User: What surface of the target does this binder cover? The target is an SCP-2 sterol transfer family protein from Oscillospiraceae, and the binder is a 94-residue minibinder.

Target: MTFQEVFEEIKSMFLKADVSEIKEHLAFQFNMTGEGAGTFYAEIKDGKVIVEPYSYNDRDVQFTCSADTLLKIAKGKMNPITAFTFGKLKIDGALEKALVLQKMI

Starting binder: NLFLQKIQTKNFLKFLKKLPKVKSVKEFKKARKNYRKEQLKLVKEIKTPEKREQYKELAAESFFAVDVLYKRFKKNGGKDPWLKKKKKKKKKKQ

Co-folded model of the target and the binder:
């Protein structure tokens, strides 16, 4: 899959999430590697999700993994805790905020 | 099984939220011990045998994840960059 194909699929999943209870402004950057590599961000602001194919310099957390790994996590086919444990998912930044993404999958 | 994974993640998140206040290896060990106790208690409270075994496996996986964090915490002299908030830049996107 190309970057754009992977990005559009993940964006459609993230935009379906109900984050209305989240009052905090959160920004997450995703650095995808391998086939379909590229960078995008997901932002939670005013209870809404924003996903754009750009970097976010003032992000709270950034994630680094293959596009295949990210797709599997987003589809519920891979446990993100397992991916983190075995090094398939790298997490940098405010680690305690990283698992808010559970609400987006 | 996605439902049980969300419960695992929620409980692991509660543990992660405590880590910024952890100031020593001794405090980390105590937080880890309490996390393990809480998860094993939840396993015992699950009445369906199949779901109980499934959650037991998920809890064990999270114990390994906590051990990864512990080893890094120790290697970093009882401090881990993950446990501090990222230094903030007030630039949004360029």
């Amino acid at each position: 899959m190309t970057f754009q194909e992977v990005f559009e699929e993940i964006k459609s999943m993230f935009l379906k999430a109900d984050v209305s209870e989240i009052k905090e402004h959160l920004a997450f950057q995703f650095n995808m590697t391998g086939e379909g590599a590229g960078t995008f961000y997901a932002e939670i602001k005013d209870g809404k999700v924003i996903v754009e194919p750009y970097s976010y310099n003032d992000r709270d957390v950034q994630f680094t993994c293959s596009a295949d790994t990210l797709l599997k996590i987003a589809k519920g086919k891979m446990n993100p805790i397992t991916a983190f444990t075995f090094g398939k998912l790298k997490i940098d930044g405010a680690l305690e905020k990283a698992l808010v993404l559970q609400k987006m999958i | 099984n996605l439902f049980l994974q969300k419960i695992q993640t929620k409980n692991f998140l509660k543990f992660l939220k405590k880590l910024p206040k952890v100031k020593s290896v001794k405090e980390f060990k105590k937080a880890r011990k309490n996390y393990r106790k809480e998860q094993l208690k939840l396993v015992k409270e699950i009445k369906t045998p199949e779901k109980r075994e499934q959650y037991k496996e998920l809890a064990a996986e999270s114990f390994f994840a906590v051990d990864v964090l512990y080893k890094r915490f120790k290697k970093n002299g009882g401090k881990d960059p993950w446990l501090k908030k990222k230094k903030k830049k007030k630039k949004k996107k360029q």

Model: The binder's first and third helices cover a largely hydrophobic patch around target I81, F84, L95 and L99, while its lysine-rich tail reaches target D58. All structures and binding effects here are computed, not measured.

User: What is your best estimate for A65S with K93I?

Model: Binding weakens, by this estimate, and the mutant has no reliable pose. Binder A65 lies against target F84, where a polar hydroxyl may fit poorly, though K93I, away from the interface, could contribute.

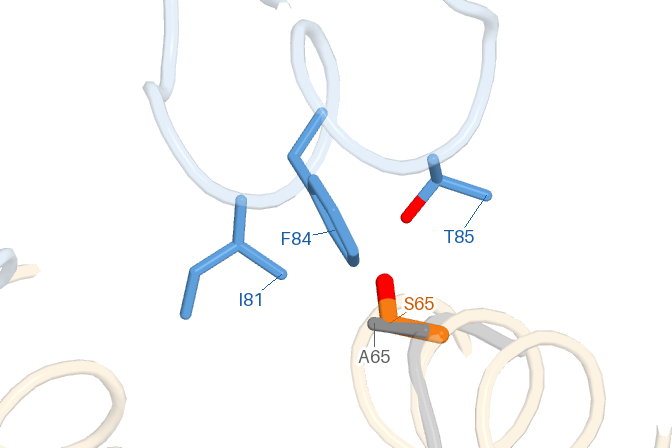
A65S overlaid on the earlier pose near target I81, F84 and T85, with old side chains gray, new ones orange and target residues blue. These views use one predicted model apiece and draw its polar contacts as dashes; the discussion ignores those that don't recur across predictions.

User: What would you expect from T9Q and A31L?

Model: Expect stronger binding, so this becomes the reference. In helix 1, T9 rests against target Q102, whereas the longer Q9 hydrogen-bonds to target N79 and meets P80 and I81. That plausibly explains the gain, since binder position 31 stays off the target.

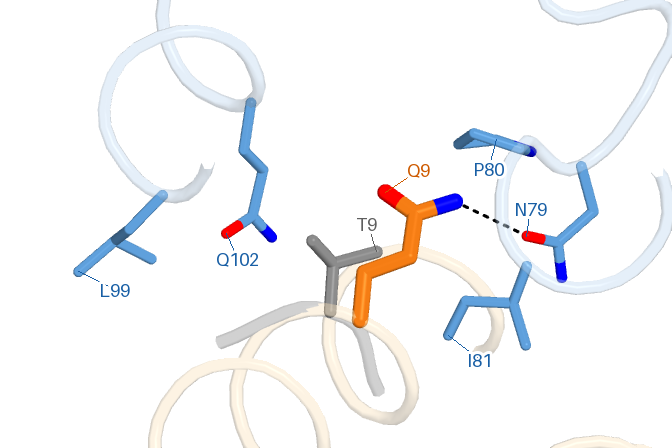
T9Q beside target N79, P80, I81 and Q102.

User: Would a mutant with K6M, L16A, A65M and L69W bind less well than the reference?

Model: Yes, far less well in the prediction, with no dependable pose. Binder K6 only grazes target Q102, but L16 covers target L95, and A65 and L69 meet target F84. Shrinking one hydrophobic contact while enlarging two may spoil the fit.

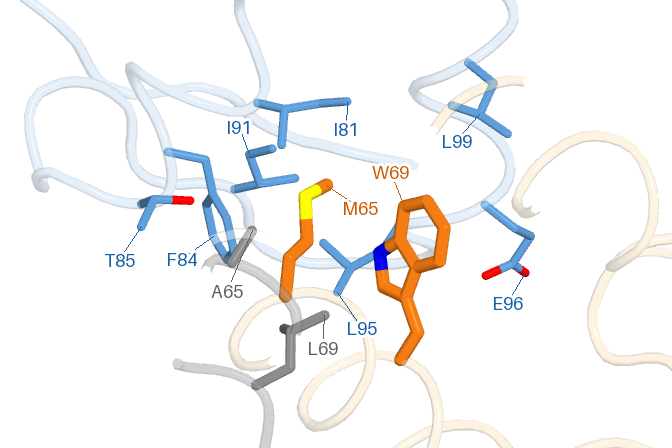
A65M and L69W near target I81, F84 and L95.

User: Do R72Y and K91R make a better binder?

Model: No, a much worse one is predicted, and its placement is uncertain. Binder R72 only brushes target I91 and D92, and binder K91 brushes target Y56. Such light contacts don't explain the drop.

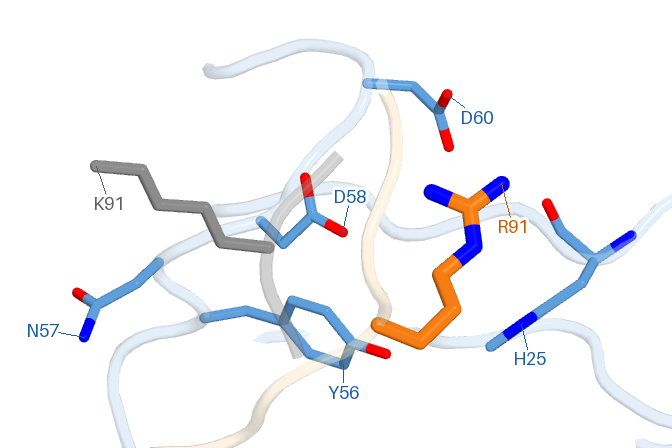
K91R overlaid on the earlier pose near target H25, Y56 and D58.

User: Do Q9Y and K87N sacrifice binding strength?

Model: Yes, much of the predicted strength goes, along with any trustworthy pose. Binder K87 has no lasting contact, so suspicion falls on Y9, whose bulky ring may be unable to reproduce glutamine's hydrogen bond to target N79.

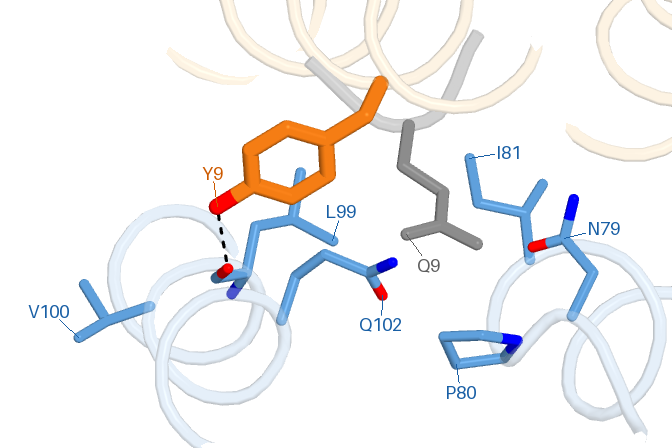
Q9Y near target N79, P80 and I81.

User: Do P20A and L83K strengthen, weaken or preserve binding?

Model: They strengthen it, by this estimate, and both carry forward. In the tail, K83 forms a backbone-to-backbone hydrogen bond with target G93 that L83 lacks. Binder position 20 skims target E96 either way, though removing proline may steady helix 1.

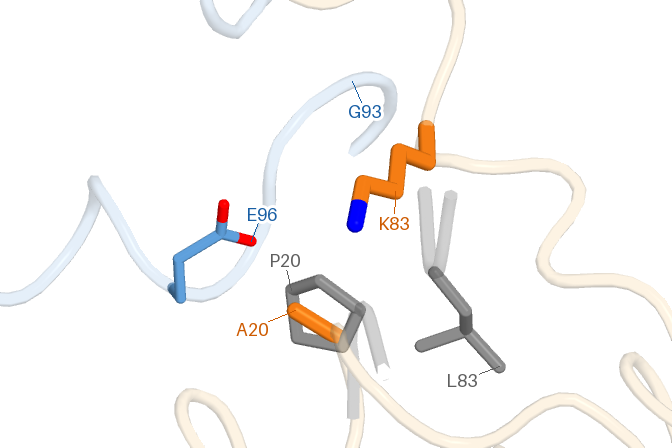
L83K and P20A near target G93 and E96, with the old binder overlaid on the new pose.

User: What should I expect from Q5N, K10F, E61M and K87M?

Model: Expect much weaker binding, with no settled pose. Methionine cannot keep the side-chain hydrogen bond from binder E61 to target T82, and Q5N shortens a residue touching target N79. Binder K10 and K87 have little or no contact. No single cause is isolated.

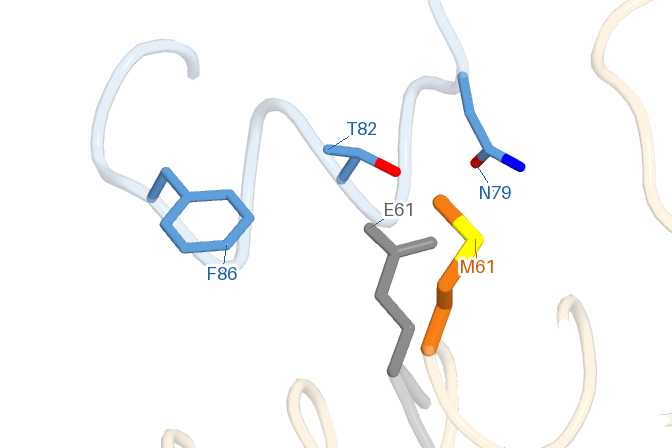
E61M near target N79, T82 and F86.

User: Would L2M, L16I, A20L and K85M together bind less well?

Model: Yes, less well, as modelled. Binder position 2 loses a faint touch on target G76, I16 still meets target L95 and E96, L20 leans on E96, and M85 gains target Q62 and D92. The new contacts put greasy side chains against polar ones, perhaps a poor match.

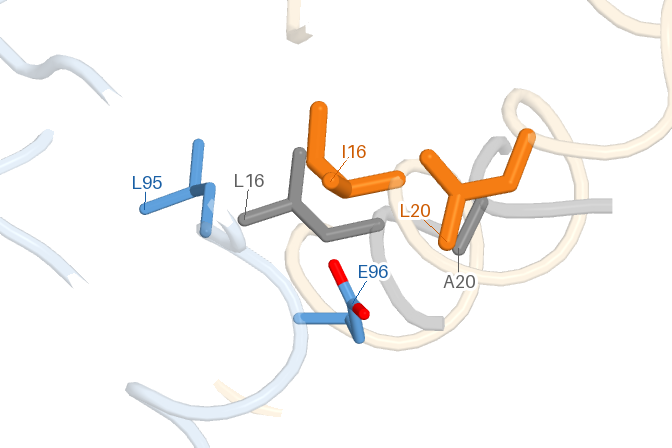
L16I and A20L beside target L95 and E96.

User: Do Q39M, V68I, K86T and K87G improve the binder?

Model: Yes, the prediction improves, making this the reference. In helix 3, V68 touches target F84, and the larger I68 also reaches T85. The other mutated positions stay off the target, but binder K89 and K91 gain hydrogen bonds to target H25 and Y41, so tail rearrangement may share the credit.

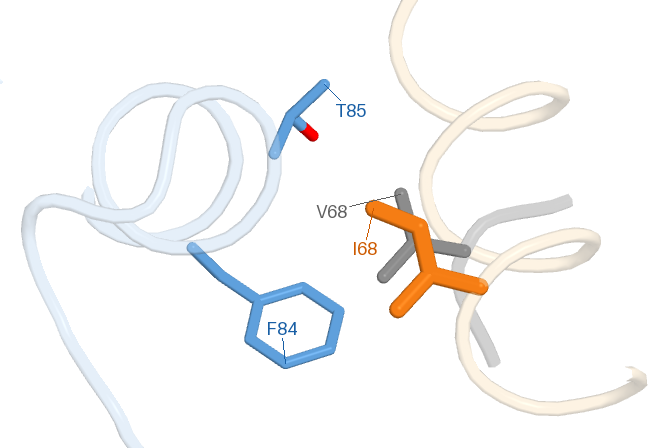
V68I against target F84 and T85.

User: Do Q5N and E61V cost binding strength?

Model: Yes, predicted strength falls sharply. Binder V61 touches target I81 and T82 but loses the hydrogen bond to T82. Binder N5 leaves target N79, and binder Q8 and Q9 lose their hydrogen bonds to it. Both Q5N mutants fare badly, but both also alter position 61.

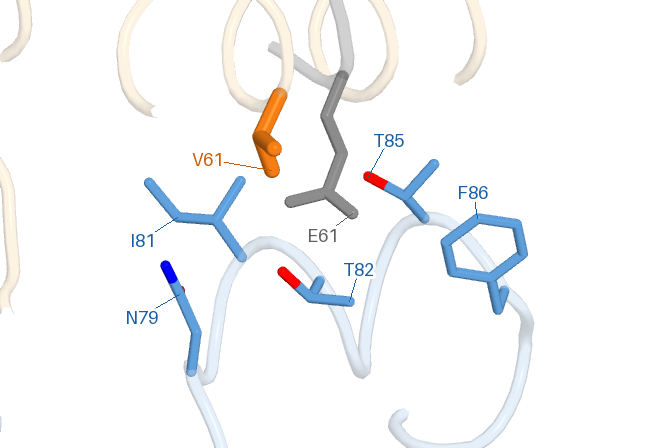
E61V near target N79, I81, T82 and T85.

User: What is your estimate for K41Q with F64R?

Model: Binding strengthens, by this estimate, and both are kept. Binder position 41 stays off the target, and position 64 only grazes target T85 before and after. Binder E61 gains contact with target I81, but the contacts offer little explanation.

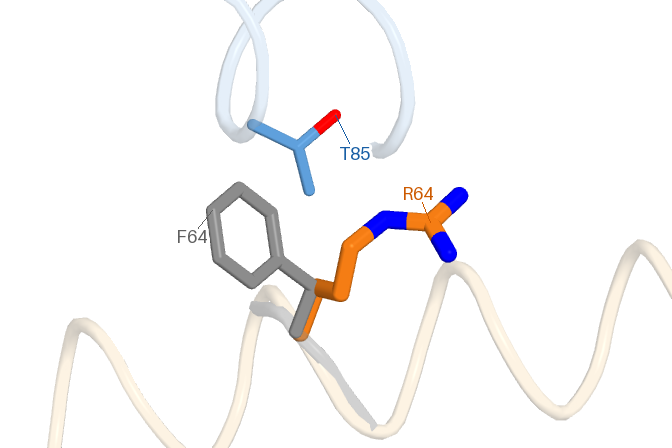
F64R beside target T85.

User: What would you expect with E61I and K84R?

Model: Probably stronger binding, giving a new reference. Binder I61 gives up the bond to target T82, instead resting on target T85 and hydrogen-bonding to it through the backbone, so glutamate is dispensable here. Unlike K84, binder R84 engages target G93 and A94 and forms a salt bridge with E96. Binder W82 also gains a backbone bond to G93. Either mutation could drive the gain.

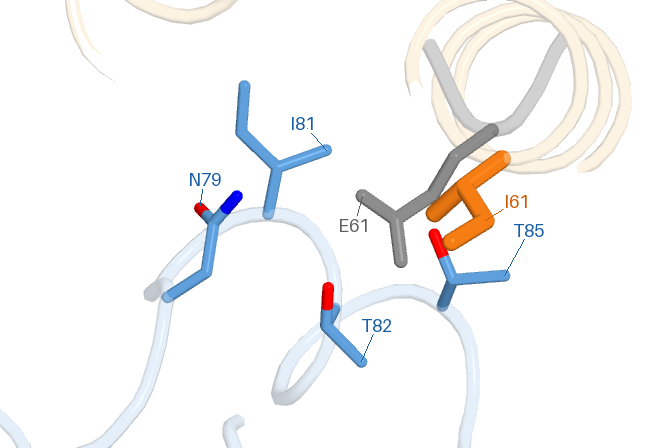
E61I near target I81, T82 and T85.

User: Would W82F with R84K bind less well?

Model: Yes, less well in the prediction. Binder F82 still touches target L95 but loses the backbone bond to G93, and K84 disengages. Binder R72 also loses a salt bridge with target D92, suggesting a wider loosening.

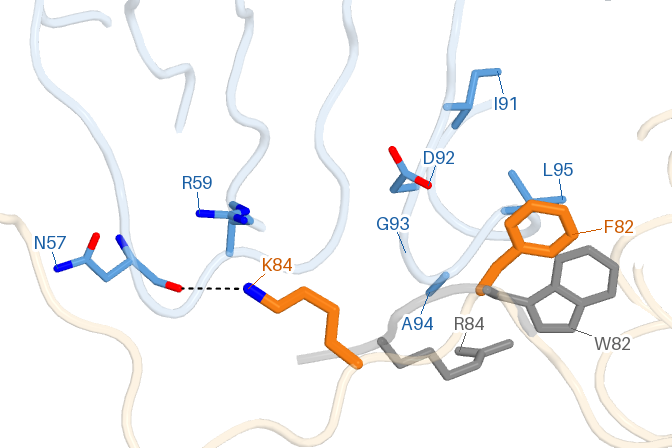
W82F and R84K near target D92, G93 and L95.

User: Do R84A and K85W make it a better binder?

Model: No, a worse one is predicted, and the pose shifts. Binder A84 loses arginine's contacts. W85 relieves the like-charge pairing of binder K85 with target R59 and moves onto target G93 and L95, perhaps displacing binder W82, which loses L95 and its backbone bond.

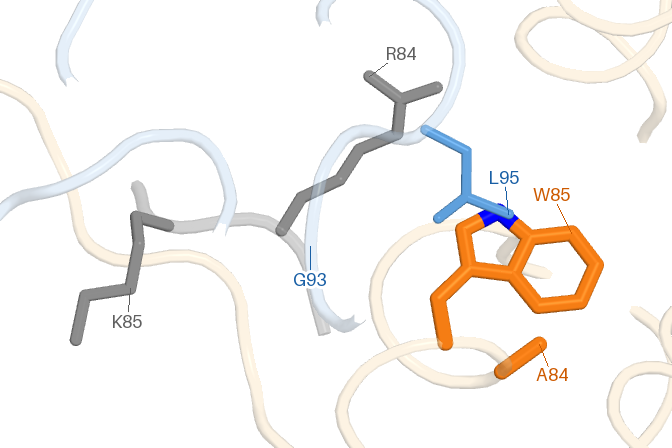
K85W and R84A near target G93 and L95, with the old binder overlaid on the new pose.

User: Do L69E and K83Q sacrifice strength?

Model: Yes, a great deal of predicted strength. Binder L69 lies against target F84, whereas E69 meets L95, putting a charge on a hydrophobic surface, which is probably costly. Binder Q83 loses contact with target D92, and the binder's R72 salt bridge and W82 backbone bond disappear.

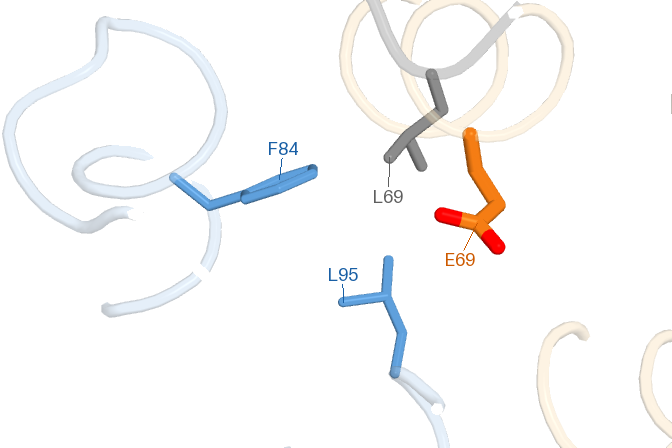
L69E near target F84 and L95.

User: Do L13A and R84K strengthen, weaken or preserve binding?

Model: They roughly preserve it, by this estimate, and the reference stays. Binder A13 keeps target L99 but loses Q102, while K84 drops the E96 salt bridge and just brushes target R59 and D60. That bridge therefore seems dispensable, which points toward W82F in the earlier pairing with R84K.

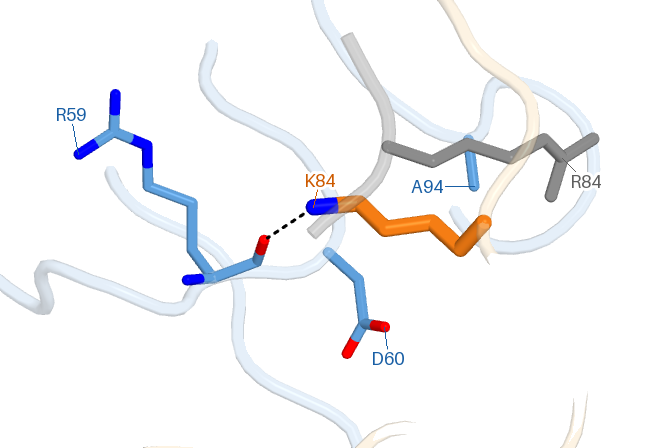
R84K near target R59, D60 and A94, with the old binder overlaid on the new pose.

User: Which design is best overall, and what does this target want?

Model: The reference that gains E61I and K84R is best, with a confidently modelled interface and far better predicted binding than the start.

Final binder: NLFLQKIQQKNFLKFLKKLAKVKSVKEFKKLRKNYRKEMLQLVKEIKTPEKREQYKELAAISFRAVDILYKRFKKNGGKDPWKRKTGKKKKKKQ

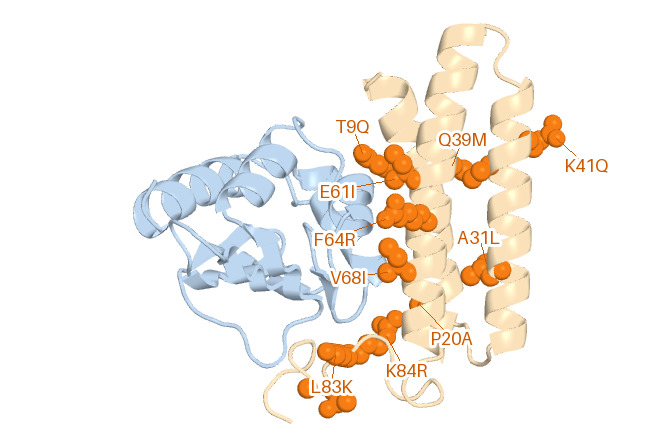
The final complex, with the target pale blue, the binder pale orange and side chains changed from the start as orange spheres.

The predictions favor a snug hydrophobic center: binder A65, I68 and L69 around target F84, I61 against T85, F12 against I81, and L16 and W82 against L95. At the rim they favor polar partners, with glutamines at binder positions 5, 8 and 9 around target N79, and binder R72 and K89 pairing with target D92 and D60. Binder R84 suits target E96 but appears optional, as does a large side chain at binder position 13.

Because mutations come in groups, the cautions are inferences. The predictions argue against polarity or extra bulk at binder positions 65 and 69, aromatic rings at 9 and 72, shortening Q5, and replacing or crowding W82.